The target is a bacterial Tex-like protein N-terminal domain-containing protein, and the sequence used here may represent a single domain of it.

Target sequence: MTHATQIAHLLKVKETQVTAVIELLDHGNTIPFISRYRKEATGSLDEEQIRQIEEQLNKLRALDERRSTILESIASQEKLTPELKKAINAASTLTELEDLYLPYKPKRRTRAMIARERGLEPLAEFIWAVGEQANGRSNCRPLYK

Starting binder, an 83-residue minibinder: DGPFLRLAKSWPDNFDSRARLARILLRIYRRLKEEGASKAIIFDIEKGLNLVFQKMAEFLTPDNPERERIFQELLKEFIRKEQ

Predicted structure:
Amino acid sequence: MTHATQIAHLLKVKETQVTAVIELLDHGNTIPFISRYRKEATGSLDEEQIRQIEEQLNKLRALDERRSTILESIASQEKLTPELKKAINAASTLTELEDLYLPYKPKRRTRAMIARERGLEPLAEFIWAVGEQANGRSNCRPLYK
Amino acid sequence: DGPFLRLAKSWPDNFDSRARLARILLRIYRRLKEEGASKAIIFDIEKGLNLVFQKMAEFLTPDNPERERIFQELLKEFIRKEQ
């Protein structure tokens, strides 16, 4: 089932209307512009309906992206069985995906350990020194975010 | 960003200049569609045109109805060619 079909069912609008909105958004149009100047293309959906389509589209795209990442991670560990793959593909929420992935997640390491492993320790030390001395700012995140 | 979107982003940001760009891009768009250009090039020029129209719309005010007429004429041509 496509994203357009799922969104159309959820919001009780036509699939063709959702498809038109998705294409217009992907072409860089803003919601106010679409609602005012592209009424014929969307079948006169209002701003709130278009906003709800965008919200659902973003959720579904994020879910697909996370599913793909999880499948790649488990496959790279040579632990992706047909049964697990089927379960991951059937997951309909981010929570379900994360629950299925939990046993296969790499152990978390400290930021210092990660920086040393990536060869970033000299840069990390420089950033701390500059941030304390030169900038006078309390924000610790701008350079390694 | 492909070349048409980059051109649209760098173009002088006033109504008359944007209207001229819209006319130029619409002529190119017609030829690209007639010649069966790649979907990537078509997608790029459509993004460029959409940006131009959004920028033109920012200049529409009730005290200048001629701009509204020009905008609607050009947008109608674009919508027709999208089909």

The site on the target comprises the helical residues Asp26 and His27, a loop formed by Gly28, Asn29 and Thr30, and the helical residues Phe33, Tyr37 and Arg38. The binder addresses it with helices 3 and 4. All structures and binding effects described here are model predictions, and none is an experimental finding. Each step mutates the baseline, meaning the best design up to that point, and is compared with it.

## Step 1: p.Asn50Glu/p.Leu60Tyr

Relative to the baseline, p.Asn50Glu/p.Leu60Tyr is predicted to weaken the association greatly. Binder Asn50, in helix 3, hydrogen-bonds to target Asn29 and rests against it, while binder Leu60, in a loop, only grazes target Tyr37. The variant cannot be placed reliably on the target. A longer, charged side chain may fit poorly beside Asn29, but the effects of the two mutations cannot be separated.

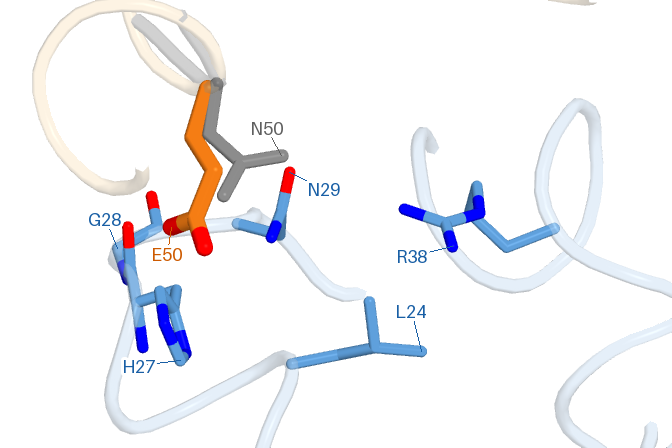
p.Asn50Glu near target His27, Gly28 and Asn29, overlaid on the baseline pose, with the old side chain gray, the new one orange and target residues blue. These views use one predicted model apiece and draw its polar contacts as dashes; a bond that most other predictions lack is treated as absent in the text.

## Step 2: p.Phe43Tyr/p.Phe71Tyr

For p.Phe43Tyr/p.Phe71Tyr, the computed verdict is sharply reduced binding. Binder Phe43, in helix 3, lies against target His27, and Phe71, in helix 4, meets target Phe33 and Tyr37. Each ring gains a hydroxyl, and no dependable binding mode emerges. Burying a hydroxyl without a partner is costly, which could apply at either position.

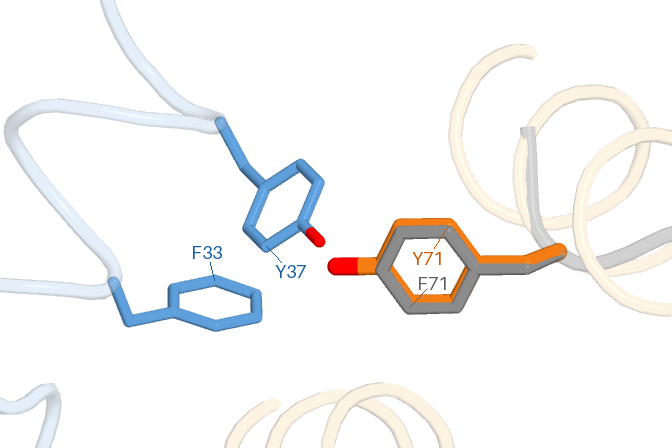
p.Phe71Tyr beside target Phe33 and Tyr37, overlaid on the baseline pose.

## Step 3: p.Phe53Tyr/p.Glu82Ala

The binder carrying p.Phe53Tyr/p.Glu82Ala is modelled to bind far more weakly than the baseline. Its Phe53, in helix 3, originally contacts target Phe33, and its Glu82, in helix 4, forms a salt bridge with target Arg38. The variant's placement is uncertain. Added polarity at an aromatic contact and removal of the acid are both plausible causes.

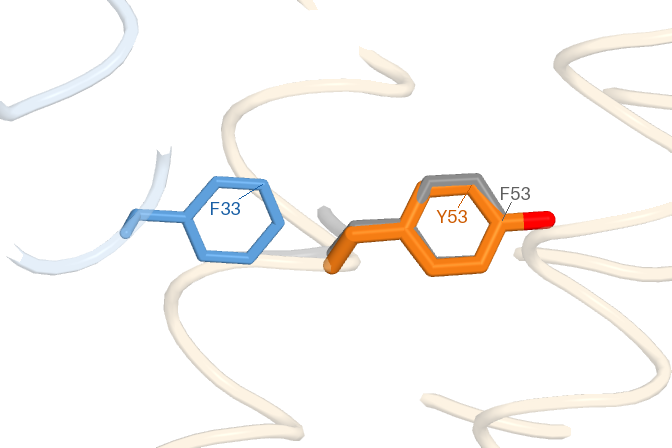
p.Phe53Tyr beside target Phe33.

## Step 4: p.Lys47Leu

The expected consequence of p.Lys47Leu is essentially preserved binding. In binder helix 3, leucine leans on target His27 just as lysine does, suggesting that the contact depends on the aliphatic part of the side chain and needs no positive charge. With no clear gain, Lys47 is retained.

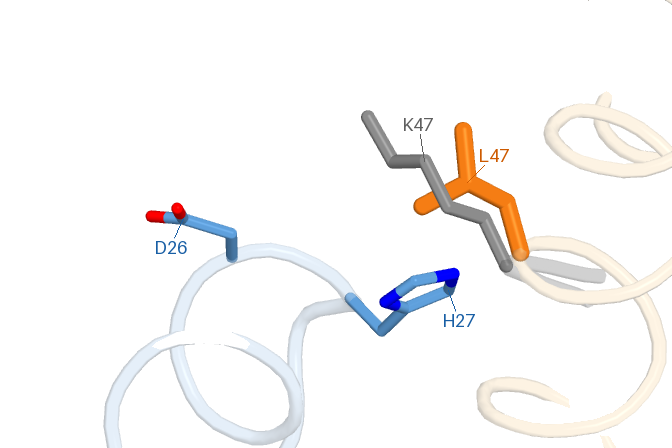
p.Lys47Leu near target Asp26 and His27.

## Step 5: p.Phe43Tyr/p.Phe53Asn

The p.Phe43Tyr/p.Phe53Asn variant is predicted to bind the target less well. Binder Tyr43 keeps the contact with target His27 and adds a hydrogen bond to the backbone of Asp26. Binder Asn53 still touches target Phe33, but offers a small polar amide in place of a ring. The lost nonpolar surface may outweigh the new bond, although neither mutation is isolated.

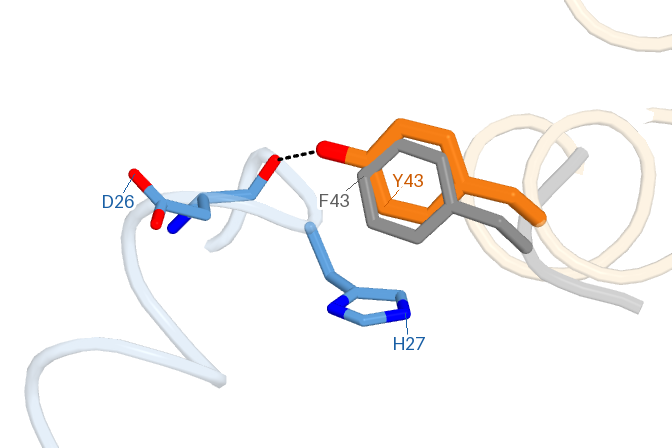
p.Phe43Tyr near target Asp26 and His27.

## Step 6: p.Gln54Leu

Compared with the baseline, p.Gln54Leu severely weakens the modelled association. Binder Gln54, in helix 3, hydrogen-bonds to the backbone of target Gly28 and Thr30 and to the Thr30 side chain, while nestling against Asn29 and Phe33. Leucine yields no trustworthy complex. Its side chain cannot form hydrogen bonds, so it probably leaves the loop's polar groups unsatisfied.

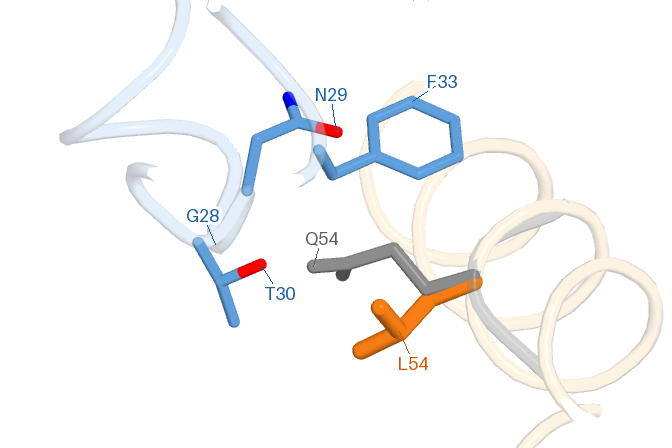
p.Gln54Leu near target Gly28, Asn29, Thr30 and Phe33, overlaid on the baseline pose.

## Step 7: p.Leu60Ala

The verdict on p.Leu60Ala is little change in predicted binding. Shortening this binder loop residue removes its marginal contact with target Tyr37, which appears to contribute little. The baseline keeps Leu60.

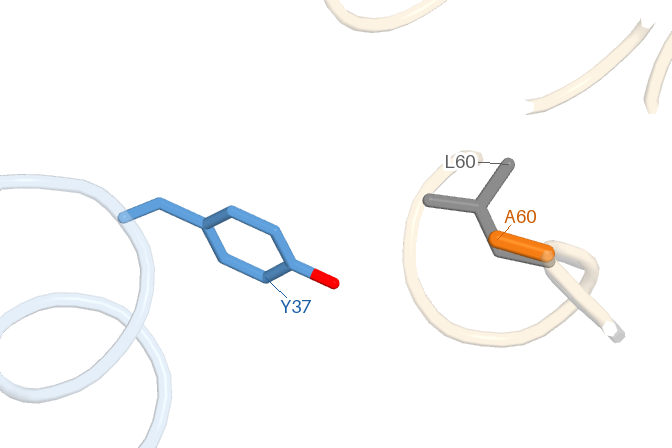
p.Leu60Ala near target Tyr37.

## Step 8: p.Leu75Ile/p.Glu82Asp

With p.Leu75Ile/p.Glu82Asp, the binder is expected to bind much more weakly than the baseline. Both positions lie in helix 4, where Leu75 brushes target Tyr37 and Glu82 pairs with target Arg38. The variant has no well-defined position on the target. Aspartate keeps the charge but may fall short of the arginine, and β-branched isoleucine suits a helix less well than leucine. Either could be responsible.

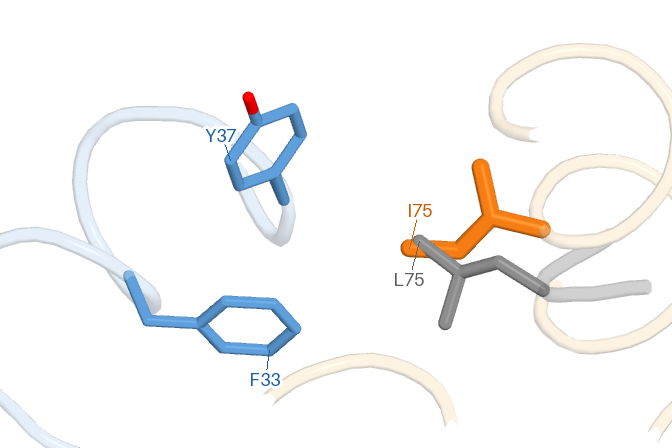
p.Leu75Ile near target Phe33 and Tyr37.

## Step 9: p.Phe53Trp

The computed consequence of p.Phe53Trp is weakened binding. Binder Phe53 sits against target Phe33, whereas the tryptophan variant gives no reliable arrangement from which to read contacts. Aromatic character alone seems insufficient here, perhaps because the indole is too bulky.

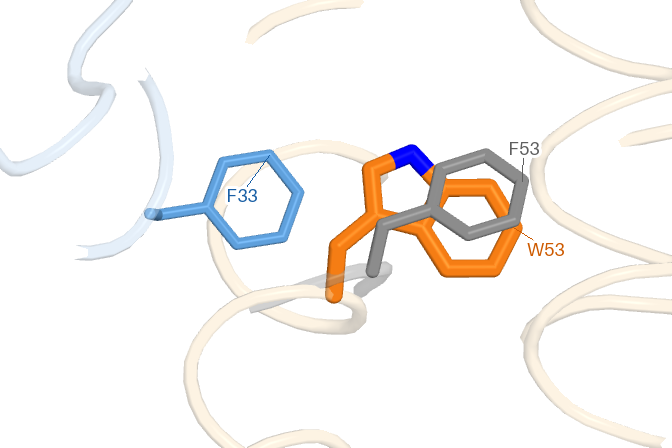
p.Phe53Trp beside target Phe33.

## Step 10: p.Phe43Arg

The p.Phe43Arg variant is modelled to bind the target far worse. The binder exchanges the ring lying on target His27 for a flexible, positively charged chain, and its placement becomes uncertain. Although target Glu23 and Asp26 are nearby, their negative charge apparently does not make up for the lost ring contact.

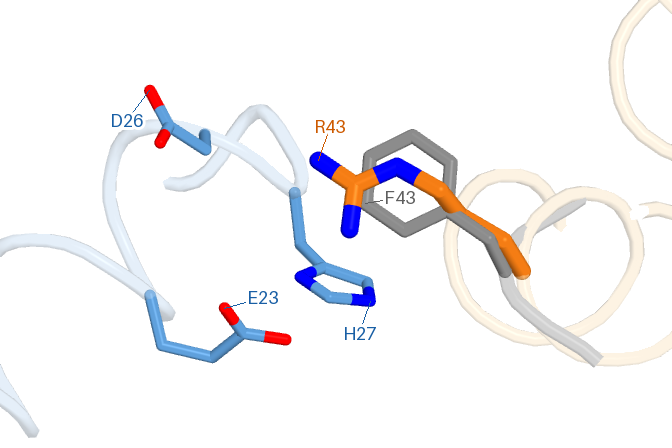
p.Phe43Arg near target Glu23, Asp26 and His27.

## Step 11: p.Ile79Leu

Against the baseline, p.Ile79Leu is predicted to weaken the association. In binder helix 4, leucine still contacts target Arg38, as isoleucine does. However, the salt bridge from binder Glu82 to Arg38 disappears, as does the hydrogen bond from binder Asn50 to target Asn29. The shape of residue 79 may therefore help position both the arginine and the binder as a whole.

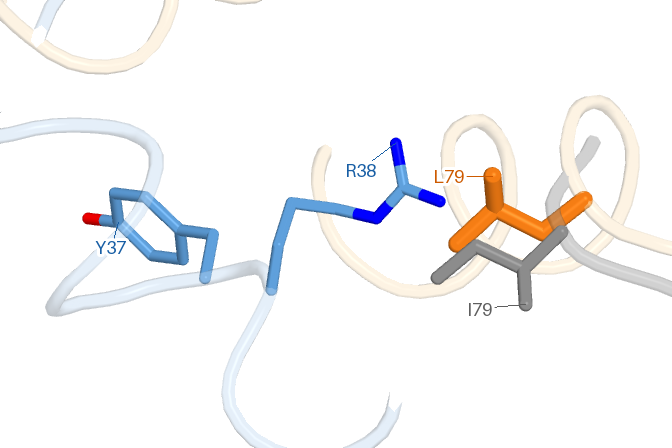
p.Ile79Leu near target Tyr37 and Arg38.

## Step 12: p.Glu46Leu

For p.Glu46Leu, the modelled verdict is greatly reduced binding. Binder Glu46, in helix 3, hydrogen-bonds to target His27. Leucine cannot do so, and no convincing complex is obtained. The histidine seems to need a polar partner here, even though binder position 47 next door tolerates leucine.

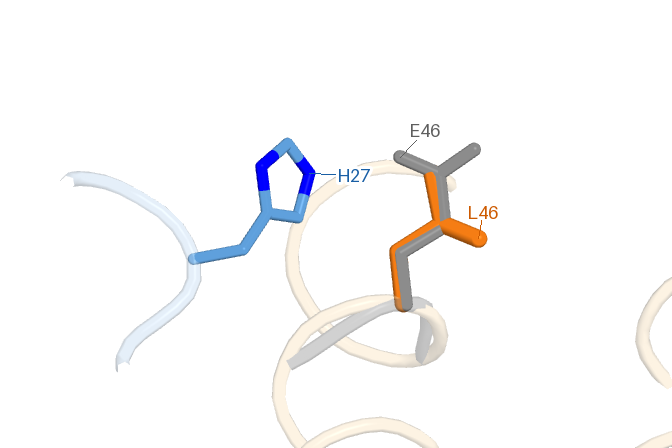
p.Glu46Leu beside target His27, overlaid on the baseline pose.

## Step 13: p.Asn50Ser

The p.Asn50Ser binder is predicted to bind more strongly than the baseline. It gives up the hydrogen bond and close contact with target Asn29, and serine only skims His27 and Asn29. These contacts do not account for the gain, though a smaller side chain may let helix 3 settle more comfortably against the loop. This variant becomes the baseline.

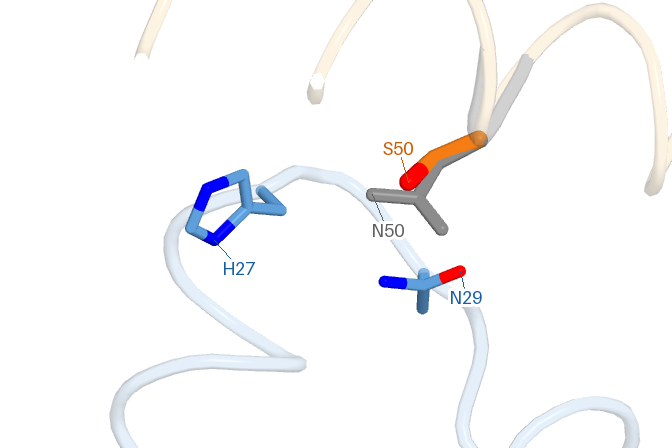
p.Asn50Ser near target His27 and Asn29, with the earlier binder overlaid on the variant's pose.

## Step 14: p.Gln54Asn

The expected consequence of p.Gln54Asn is greatly weakened binding. The shorter amide on the binder keeps the hydrogen bonds to the side chain and backbone of target Thr30 and the contact with Phe33. It trades the bond to the Gly28 backbone for one to Asn29, and binder Leu60 now rests on target Tyr37. This modest rearrangement does not explain so large a loss. The baseline keeps Gln54.

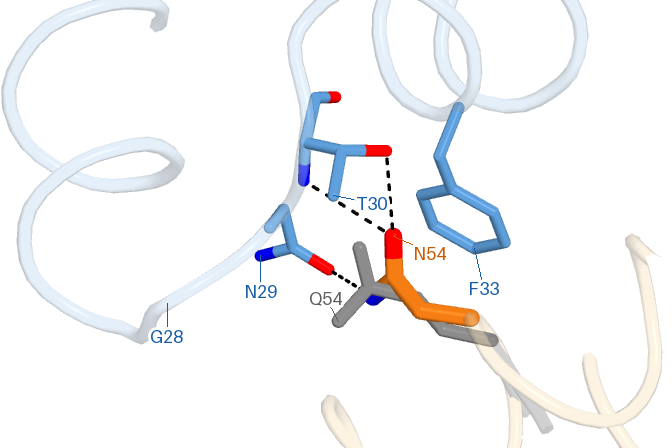
p.Gln54Asn near target Gly28, Asn29, Thr30 and Phe33.

## Step 15: p.Phe53Leu

The p.Phe53Leu variant is computed to bind the target about equally well. Binder Leu53 makes only light contact with target Phe33, yet seems to be an adequate substitute. Moderate size and nonpolar character may matter more here than the ring itself. Phe53 stays in the baseline.

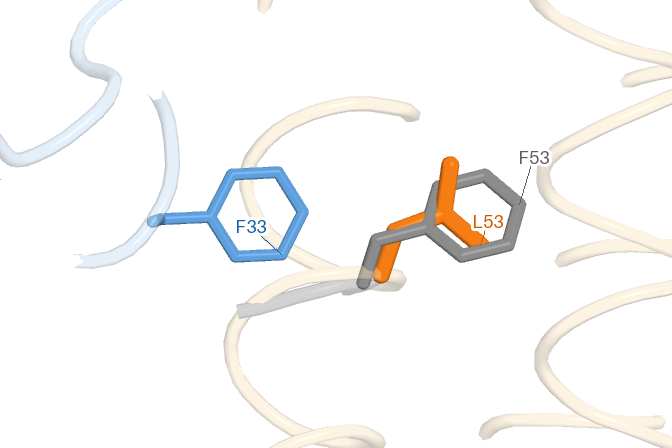
p.Phe53Leu beside target Phe33.

## Step 16: p.Ser50His

Relative to the baseline, p.Ser50His markedly weakens the predicted association. Binder Ser50 lies lightly against target His27 and Asn29, and with an imidazole in its place the complex cannot be modelled reliably. Crowding is a likely cause, consistent with serine outperforming asparagine and with the poor result of the glutamate-containing variant in step 1.

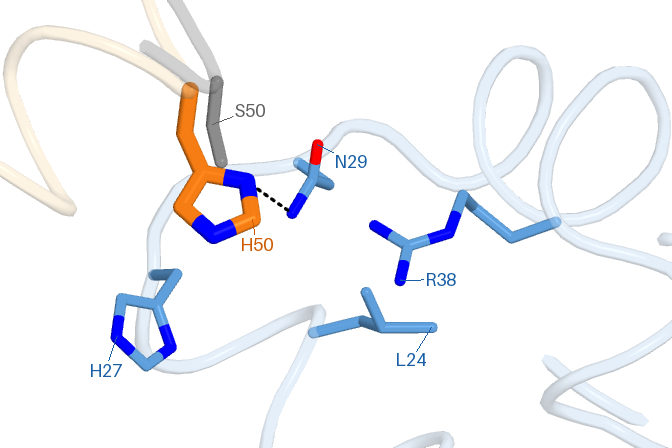
p.Ser50His near target Leu24, His27, Asn29 and Arg38.

## Step 17: p.Gln54Asn/p.Lys81Leu

The verdict on p.Gln54Asn/p.Lys81Leu is improved binding in the model. As in step 14, binder Asn54 hydrogen-bonds to target Asn29 and to the side chain and backbone of Thr30, and contacts Phe33. Binder Ser50 now sits more firmly against target His27. Position 81, in helix 4, has no persistent target contact as either lysine or leucine.

Because p.Gln54Asn alone is strongly unfavorable, p.Lys81Leu makes the difference in this background. The contacts do not show how, though an indirect effect on helix 4 is conceivable, and p.Lys81Leu is not tested alone. Both mutations enter the baseline.

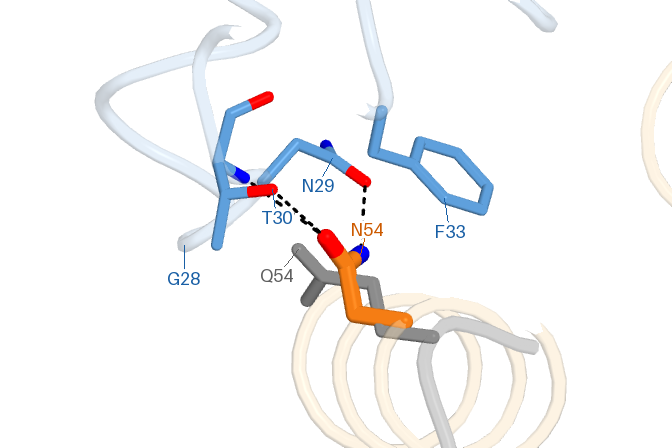
p.Gln54Asn near target Gly28, Asn29, Thr30 and Phe33.

## Step 18: p.Phe43Leu/p.Phe53His

A binder with p.Phe43Leu/p.Phe53His is expected to bind far more weakly than the baseline. Its Phe43 previously covers target Asp26 and His27, and its Phe53 meets target Phe33. No secure binding mode is found for the variant. Loss of the flat ring at 43 and introduction of a polar ring at 53 may each contribute.

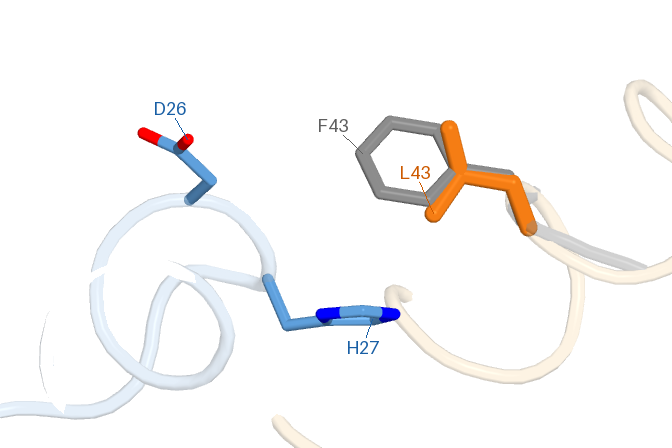
p.Phe43Leu near target Asp26 and His27, overlaid on the baseline pose.

## Step 19: p.Leu51Phe/p.Asn54Gly

The predicted consequence of p.Leu51Phe/p.Asn54Gly is severely weakened binding. Binder Leu51, in helix 3, has no lasting target contact, whereas Asn54 hydrogen-bonds to target Asn29 and Thr30. The variant's position on the target is unresolved. Glycine removes the amide and tends to destabilize helices, but the added bulk at 51 cannot be excluded as a cause.

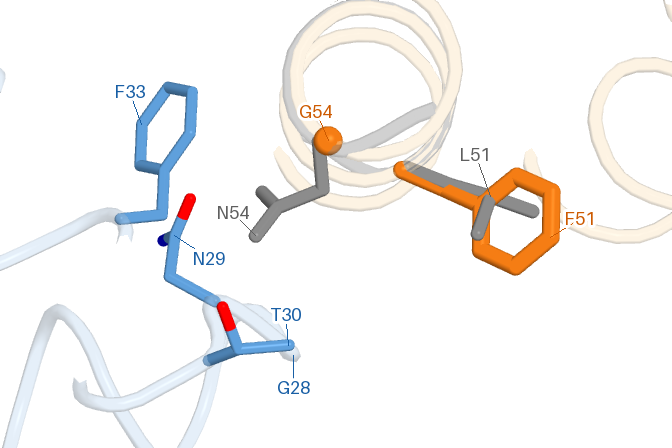
p.Leu51Phe/p.Asn54Gly near target Gly28, Asn29, Thr30 and Phe33, overlaid on the baseline pose.

## Final design and interface preferences

The best design is that of step 17, which carries p.Asn50Ser/p.Gln54Asn/p.Lys81Leu. It is predicted to bind far better than the starting binder, and its interface is modelled with confidence.

Final sequence: DGPFLRLAKSWPDNFDSRARLARILLRIYRRLKEEGASKAIIFDIEKGLSLVFNKMAEFLTPDNPERERIFQELLKEFIRLEQ

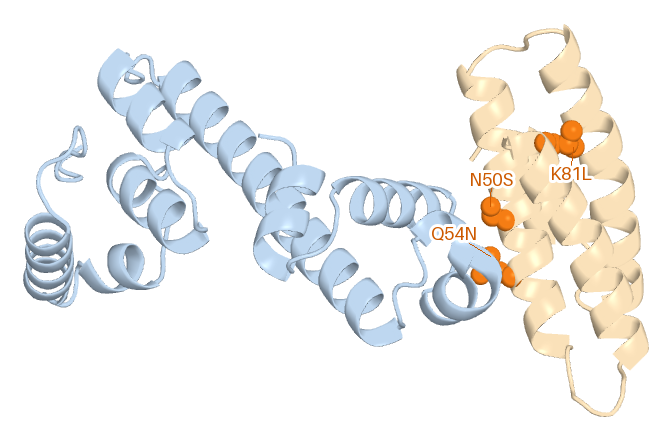
The whole final complex, with the target pale blue, the binder pale orange and side chains that differ from the start shown as orange spheres.

Around target His27, the predictions favor phenylalanine at binder position 43 and a hydrogen-bonding partner, glutamate, at 46. Position 47 accepts lysine or leucine. At the target loop, they favor a small residue, serine, at binder position 50 and an amide at 54 that can bond to Thr30. Asparagine is preferred to glutamine there only when accompanied by Leu81, which lies outside the interface.

Target Phe33 and Tyr37 are met by nonpolar binder residues: phenylalanine or leucine at 53, together with Ala57, Phe71 and Leu75. Binder Leu60 appears dispensable. Target Arg38 is best served by binder Ile79 and the salt bridge from Glu82, although the evidence for positions 71, 75 and 82 comes only from paired mutations.

The predictions disfavor arginine at binder position 43, leucine at 46, 54 or 79, a bulky side chain at 50 and tryptophan at 53. Polar residues at 53 and a shortened or missing acid at 82 also warrant caution, since every variant containing them is predicted to bind more weakly.